Student: The target is a DUF4123 domain-containing protein from Pseudomonadota, possibly a single domain of it.

Target sequence: MDHLLRDNTTLELYAWLEEDAELPGWDVLVGNPFGKSLPEDQFTTVQNYFAEYHLEYFRQRLYRHFPSRLHALLLFATRVDAETFRAKHPARVFGRTLVCARSKGAYLCSFHDSSWLDYLRLPHSLSLSTLDTIANHYWKGALVEEAGLTFMNERWREPPVIEALFQGTLEAVAPGQQSGWLPGFG

Starting minibinder: MEKTFRFRLGNVEIEIIIKKDDDGGATFILYVTDPSDDDPEDLQELFKSNPEEFLEFFREVMDYAE

This is the structural model for those sequences.
Amino acid sequence: MDHLLRDNTTLELYAWLEEDAELPGWDVLVGNPFGKSLPEDQFTTVQNYFAEYHLEYFRQRLYRHFPSRLHALLLFATRVDAETFRAKHPARVFGRTLVCARSKGAYLCSFHDSSWLDYLRLPHSLSLSTLDTIANHYWKGALVEEAGLTFMNERWREPPVIEALFQGTLEAVAPGQQSGWLPGFG
Amino acid sequence: MEKTFRFRLGNVEIEIIIKKDDDGGATFILYVTDPSDDDPEDLQELFKSNPEEFLEFFREVMDYAE
Repeated sequence: MDHLLRDNTTLELYAWLEEDAELPGWDVLVGNPFGKSLPEDQFTTVQNYFAEYHLEYFRQRLYRHFPSRLHALLLFATRVDAETFRAKHPARVFGRTLVCARSKGAYLCSFHDSSWLDYLRLPHSLSLSTLDTIANHYWKGALVEEAGLTFMNERWREPPVIEALFQGTLEAVAPGQQSGWLPGFG
Repeated sequence: MEKTFRFRLGNVEIEIIIKKDDDGGATFILYVTDPSDDDPEDLQELFKSNPEEFLEFFREVMDYAE
């Protein structure tokens, strides 16, 4: 699959949404959407944003034609990807409903393995060169399993979860619940 | 060689310490401090409202780390 699409043909993407929620951006995947931060949640929140801002810094230098995680809508490429994400991170989608969103008009969309961010968020100290290597793999569309990563001297393996960074207009497909009224931010 | 960078986000102070070693590598250490226990900040909302300010701070950190 081409990792970067600039097109106007119909594209269907998936998201876990709360009732009446807008399509998720970067902040939903980084922070806790269910309540106020606790002291330890504040540290984890900042650590998660550190990873996000490093990815954006790297994008601006080497991948400027790709959508930014800070401004694009963040969805799953397929239903299987969305379900794999739920299996890996059940607390992050608790109380949410899986919605199919369909593109309307022209868009820019790129596809990436979100499991690279799971690695960045592990409790480890990383060198700048390691952070840059991971960021490069994410942006070029590589799969985590291809890298042979280790953590605490053991093989670290995660199933890929392909996410989409989407700029354009999306409309929900599910009639009567989320249908037809989800605007894009293009 | 070591340098400390500080950023204030509402009442929360974010401190990043960069330790550069002799072989050209850099290690990042992160501290987060909220001096107000009575009314904790919503960091997610603060990051959402003005991400460009933190991105500029982050660029300063990365410029030193390289």

All structures and binding outcomes here are computed, and none has been checked by experiment.

The first mutant is A26Q+Q44L, in the binder's third strand and its helix. The starting design has no reliable docked pose, so neither residue has known partners. Keep or toss, going by predicted binding?

Tutor: Toss; predicted binding worsens. The mutant has no reliable pose either, and the two mutations cannot be judged separately. The starting design remains our template, the best design so far.

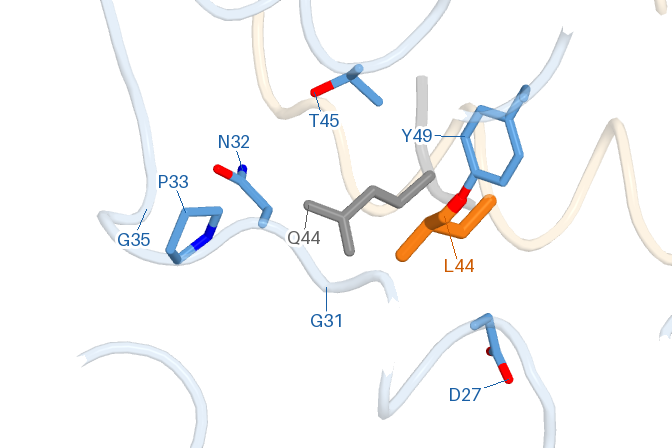
Q44L near target residues including T45 and Y49, with the old side chain gray, the new one orange and the target's residues blue. Throughout, dashed lines are the polar contacts of just the one model drawn; a bond that most other predictions lack is treated as absent in the text.

Student: A26P+P40A adds a proline to that strand and removes one from a loop, again without established contacts. Rate it as positive, negative or null for predicted affinity.

Tutor: Negative, most likely. The docking stays uncertain. Proline lacks a backbone NH and generally suits strands poorly, but either mutation could be responsible.

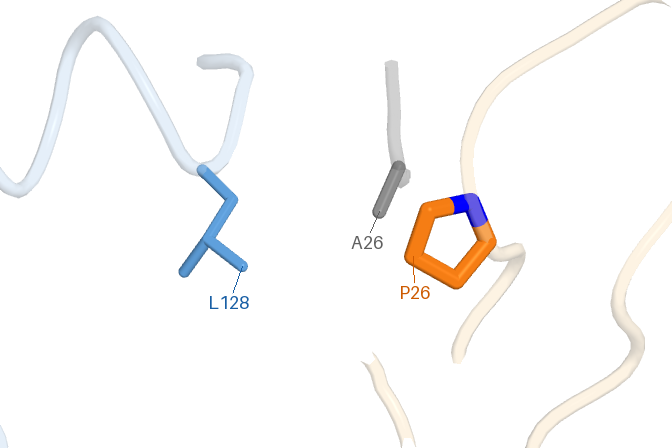
A26P beside target L128.

Student: L43Q makes a helix leucine polar, and its partners are unknown. Say whether that raises predicted binding.

Tutor: It doesn't; it lowers it. No trustworthy pose emerges, so I have no contacts to explain why.

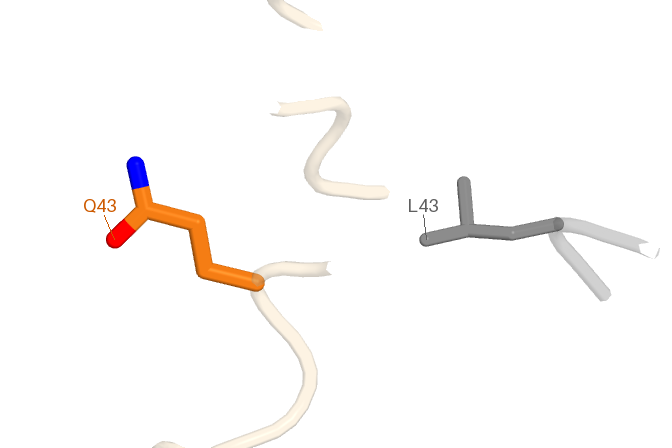
L43Q, with the old binder overlaid on the new pose and no target residue close enough to draw.

Student: P40V+Q44K changes the loop proline and the helix glutamine, neither reliably placed against the target. Would you estimate that it strengthens, weakens or preserves binding?

Tutor: Weakens, by this estimate. The binder gains a branched side chain and a positive charge but still finds no settled position, leaving the cause open.

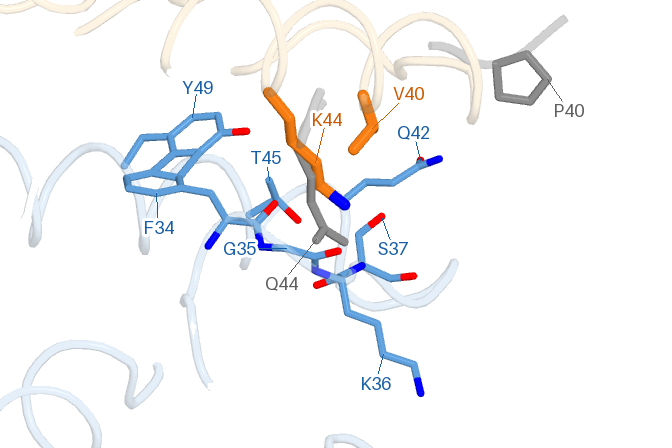
P40V+Q44K near target residues including F34, K36, Q42 and Y49.

Student: L43M+F58Y makes conservative swaps at two helix positions with no defined partners. Keep or toss?

Tutor: Either. Predicted binding is about the same, so the template stays. With the pose still unresolved, this says little about what either position prefers.

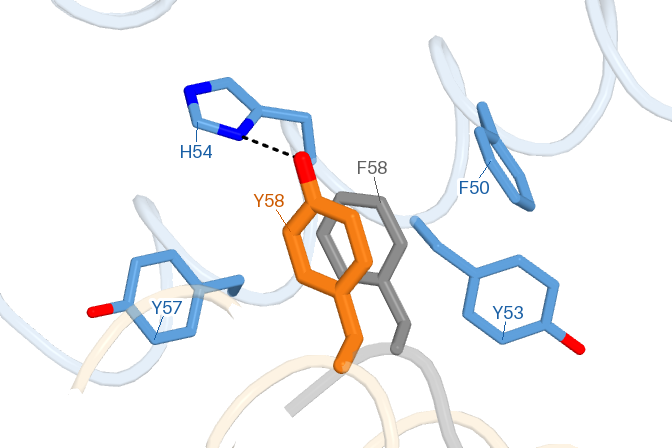
F58Y with target F50, Y53, H54 and Y57.

Student: L43S puts a small polar residue in place of that same unplaced leucine. Positive, negative or null for affinity?

Tutor: Negative, the prediction says, and again without a dependable pose. Glutamine and serine both fare worse here, which may mean the position needs a hydrophobic side chain.

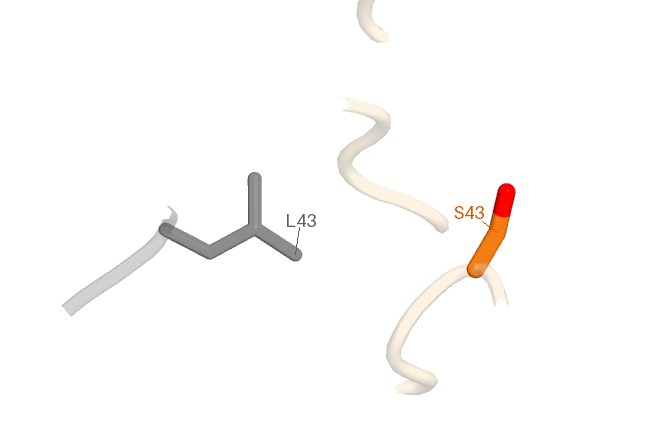
L43S, with the old binder superposed on the new pose and no target residue within drawing range.

Student: L55V shortens another helix leucine whose contacts are unknown. Does it raise binding?

Tutor: It doesn't; modelled binding falls. Valine branches close to the backbone and favors helices less than leucine does. That might matter, though the docking is too uncertain to tell.

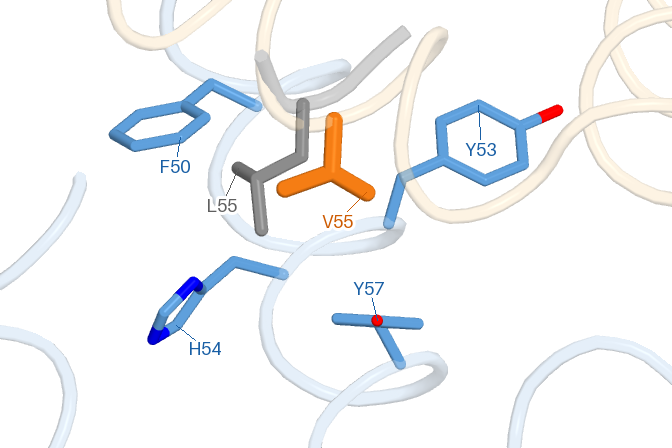
L55V with target F50, Y53, H54 and Y57.

Student: F47Y adds a hydroxyl to a helix phenylalanine, also without assigned partners. What is your best estimate of its effect on binding?

Tutor: It weakens it, by this estimate. Burying a hydroxyl can be costly, but there is no credible pose in which to check that idea.

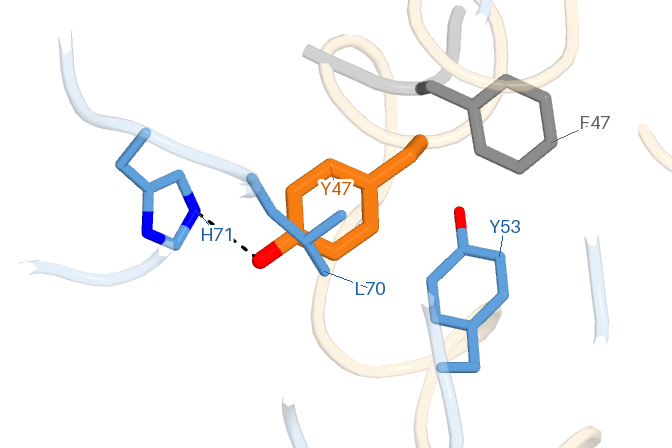
F47Y with target Y53, L70 and H71.

Student: R59D reverses a charge on the helix, where the arginine has no established contact. Keep or toss?

Tutor: Keep; predicted binding improves greatly, and this becomes the template. The binder now docks convincingly, yet D59 only grazes target Y57, so its own contacts don't explain the gain. Perhaps losing the long, positive arginine lets the surrounding surface settle onto the target.

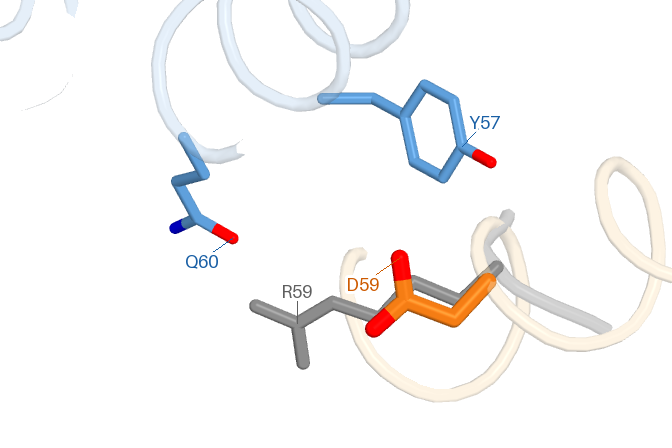
R59D with target Y57 and Q60.

Student: In this new template, binder M62 rests against target H54 and Y57 from late in the helix. How do you rate M62H for affinity?

Tutor: Negative, most likely. The histidine still touches both and is modelled with a hydrogen bond to H54. Elsewhere, though, binder E66 comes near the like-charged target D132, and binder E41 loses a backbone hydrogen bond to target Q42. Those shifts, or the loss of methionine's flexible hydrophobic fit, may outweigh the new bond.

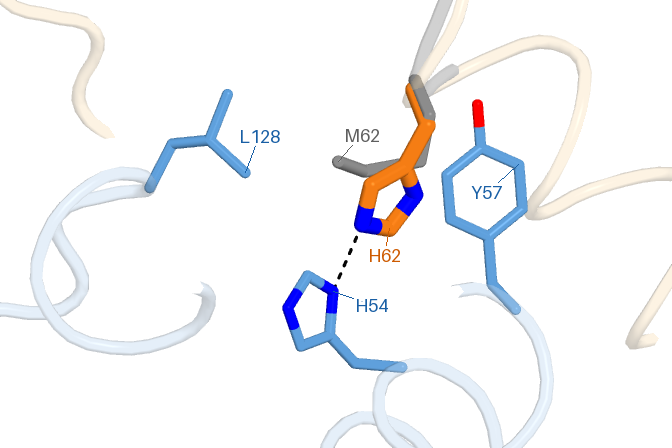
M62H with target H54, Y57 and L128.

Student: Binder F58, on the helix, nestles among target F50, Y53, H54 and Y57. Say whether F58I raises binding.

Tutor: It doesn't; predicted binding drops sharply, and the pose becomes unreliable again. Isoleucine is hydrophobic too, but probably cannot fill this aromatic cluster as a broad, flat ring does.

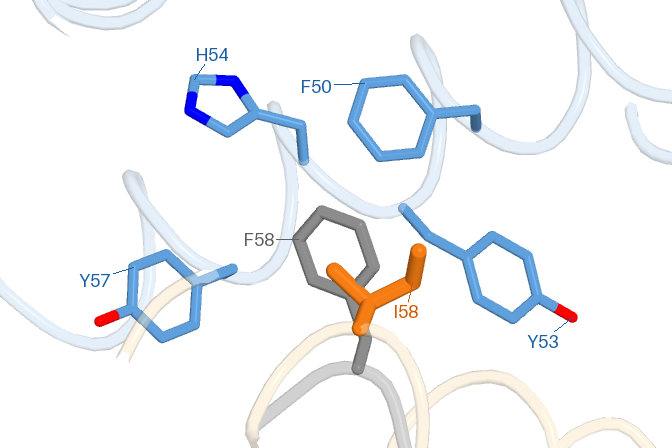
F58I with target F50, Y53, H54 and Y57.

Student: Binder A65, near the helix's end, just brushes target L128. Do you expect A65I to strengthen, weaken or preserve binding?

Tutor: It weakens it greatly, by this estimate, and no convincing pose survives. A light contact need not mean there is space to fill. Isoleucine may crowd the site or disturb the helix, though no contacts are available to confirm either.

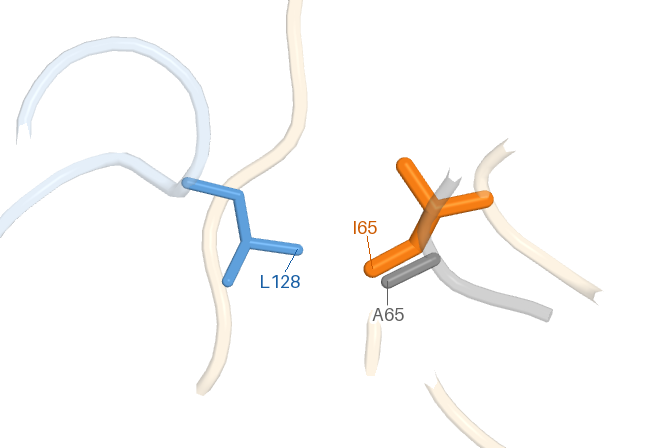
A65I beside target L128.

Student: Binder F28, in the third strand, lies against target F50, L126, S127, L128 and L131, and its backbone hydrogen-bonds to that of L126. F28W: keep or toss?

Tutor: Toss; computed binding is far worse. Tryptophan retains F50 and L131 but loses the L126 to L128 stretch, including the backbone bond. The larger ring seems to push the strand away from that target loop.

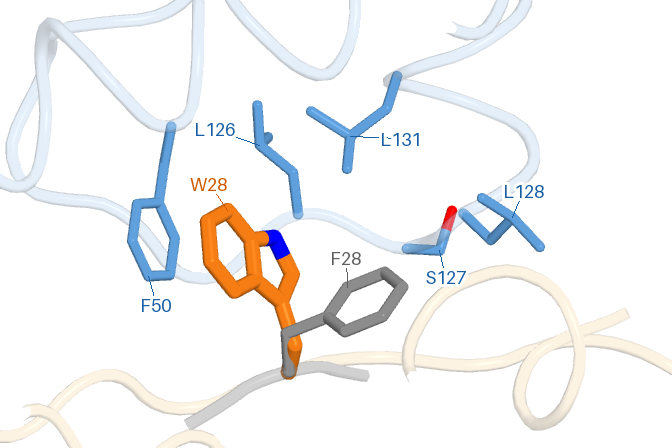
F28W with target F50, L126, S127, L128 and L131.

Student: On the helix, binder K48 skims target W26, and binder F54 leans on target Y53. Rate K48R+F54Y for affinity.

Tutor: Positive, most likely, and it becomes the template, carrying D59 along. R48 lies against target D27 and forms a salt bridge with it, while Y54 maintains the contact with Y53. Binder F47 also gains packing against target T45 and V46. Arginine's broad charged tip suits a carboxylate, so the bridge is a plausible contributor, but neither mutation is tested alone.

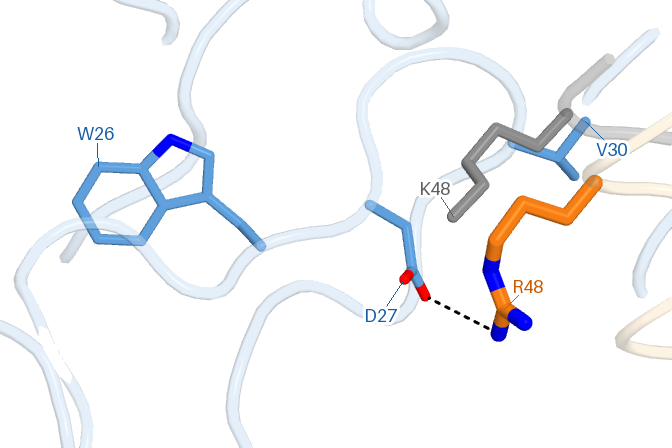
K48R with target W26, D27 and V30.

Student: Binder P51, within the helical region, has only a glancing contact with target Y53. Does P51K raise binding?

Tutor: It does, in the prediction, so K51 joins the template. It packs against target W26, makes a backbone hydrogen bond with target Y53 and bonds to the backbone of target L70. Lysine probably helps through its reach, with a hydrocarbon stem for the ring and an amine for the loop. It also supplies the backbone NH that proline lacks.

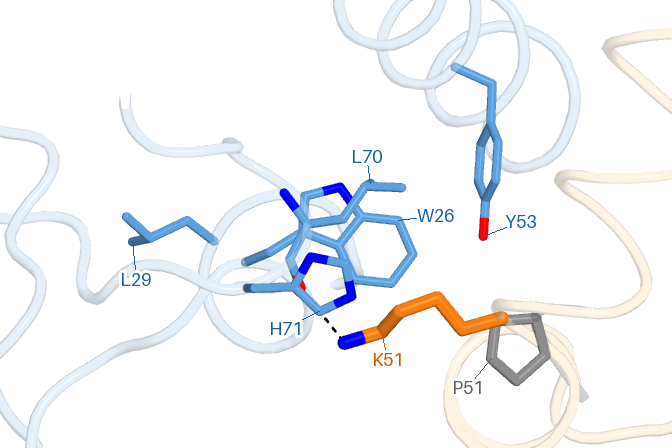
P51K with target W26, L29, Y53, L70 and H71.

Student: In this template, binder F58 still sits among target F50, Y53, H54 and Y57. What is your estimate for F58I now?

Tutor: It weakens binding greatly, by this estimate. This time a pose holds, showing isoleucine touching F50 and Y53 but missing H54 and Y57. Binder F28 and L30 both lose target L126, and L30 trades target F50 for V46. The phenylalanine ring apparently both spans the cluster and keeps the neighboring strand seated.

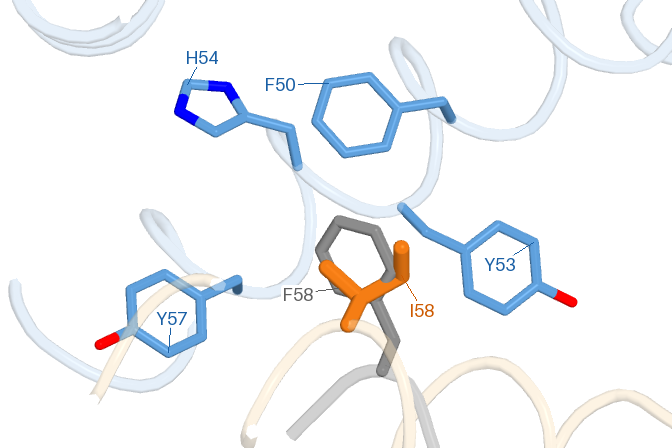
F58I in the later template, with target F50, Y53, H54 and Y57.

Student: Binder F28 now contacts target F50, L126, L128 and L131, with its backbone bond to L126 intact. F28I: keep or toss?

Tutor: Toss; predicted binding worsens. Isoleucine preserves the backbone bond and touches F50 and L128, but no longer packs against L126 or L131. Binder L30 slips from target F50 and L126 toward V46, and binder M62 exchanges target H54 for L128. With both a larger and a smaller residue faring worse, phenylalanine appears to match the space well.

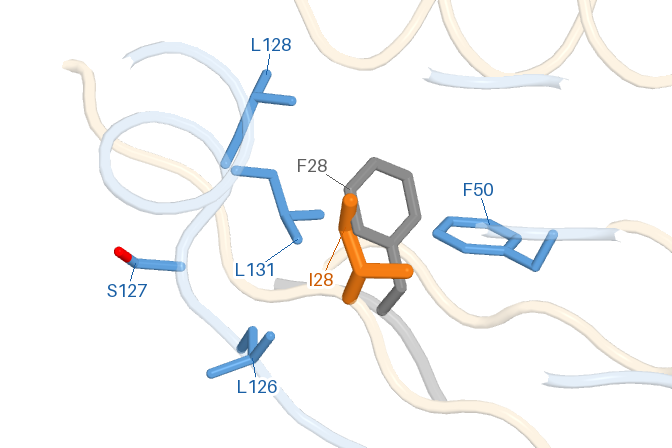
F28I with target F50, L126, S127, L128 and L131.

Student: Which design is best overall, and what does this target want from a binder?

Tutor: The best carries K48R+P51K+F54Y+R59D. It has a confidently modelled interface and far better predicted binding than the start.

Final sequence: MEKTFRFRLGNVEIEIIIKKDDDGGATFILYVTDPSDDDPEDLQELFRSNKEEYLEFFDEVMDYAE

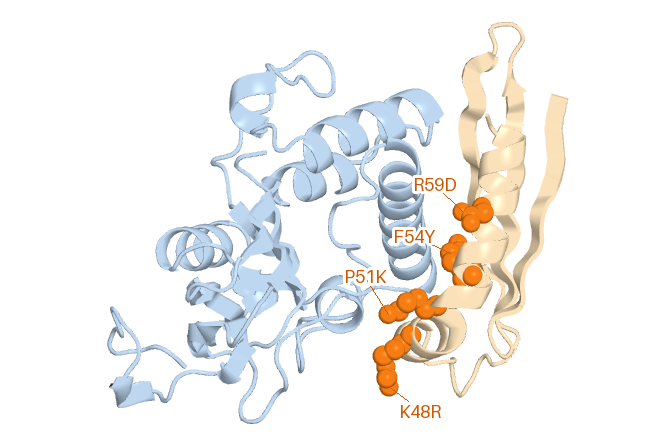
The whole final complex, with the target pale blue, the binder pale orange and side chains that differ from the start as orange spheres.

Tutor: The predictions favor a hydrophobic face, built from both helix and sheet, covering the target helix from F43 to Y57. Phenylalanine is preferred at binder positions 58 and 28, the first in the aromatic cluster and the second between target F50 and the leucines L126, L128 and L131. Binder A26 and F28 also pair their backbones with target L128 and L126.

Around them, binder I14, I16, L30 and V32 cover target F43, V46 and F50. Binder L43 meets target Q42 and T45, and binder F47 meets target V46 and Y49. Binder Y54 and L55 lie on target Y53, and binder M62 on target H54 and Y57.

At the edges, the predictions favor aspartate over arginine at binder position 59 and lysine over proline at 51. Arginine at 48 pairs with target D27, though its support comes only together with Y54. Binder D34 and E66 add hydrogen bonds to target Q42 and Y57.

The predictions argue most strongly against isoleucine at binder position 58 or 65 and tryptophan at 28, and also against isoleucine at 28 and histidine at 62. More tentatively, since those mutants never dock reliably, they disfavor polar residues at 43, tyrosine at 47 and valine at 55.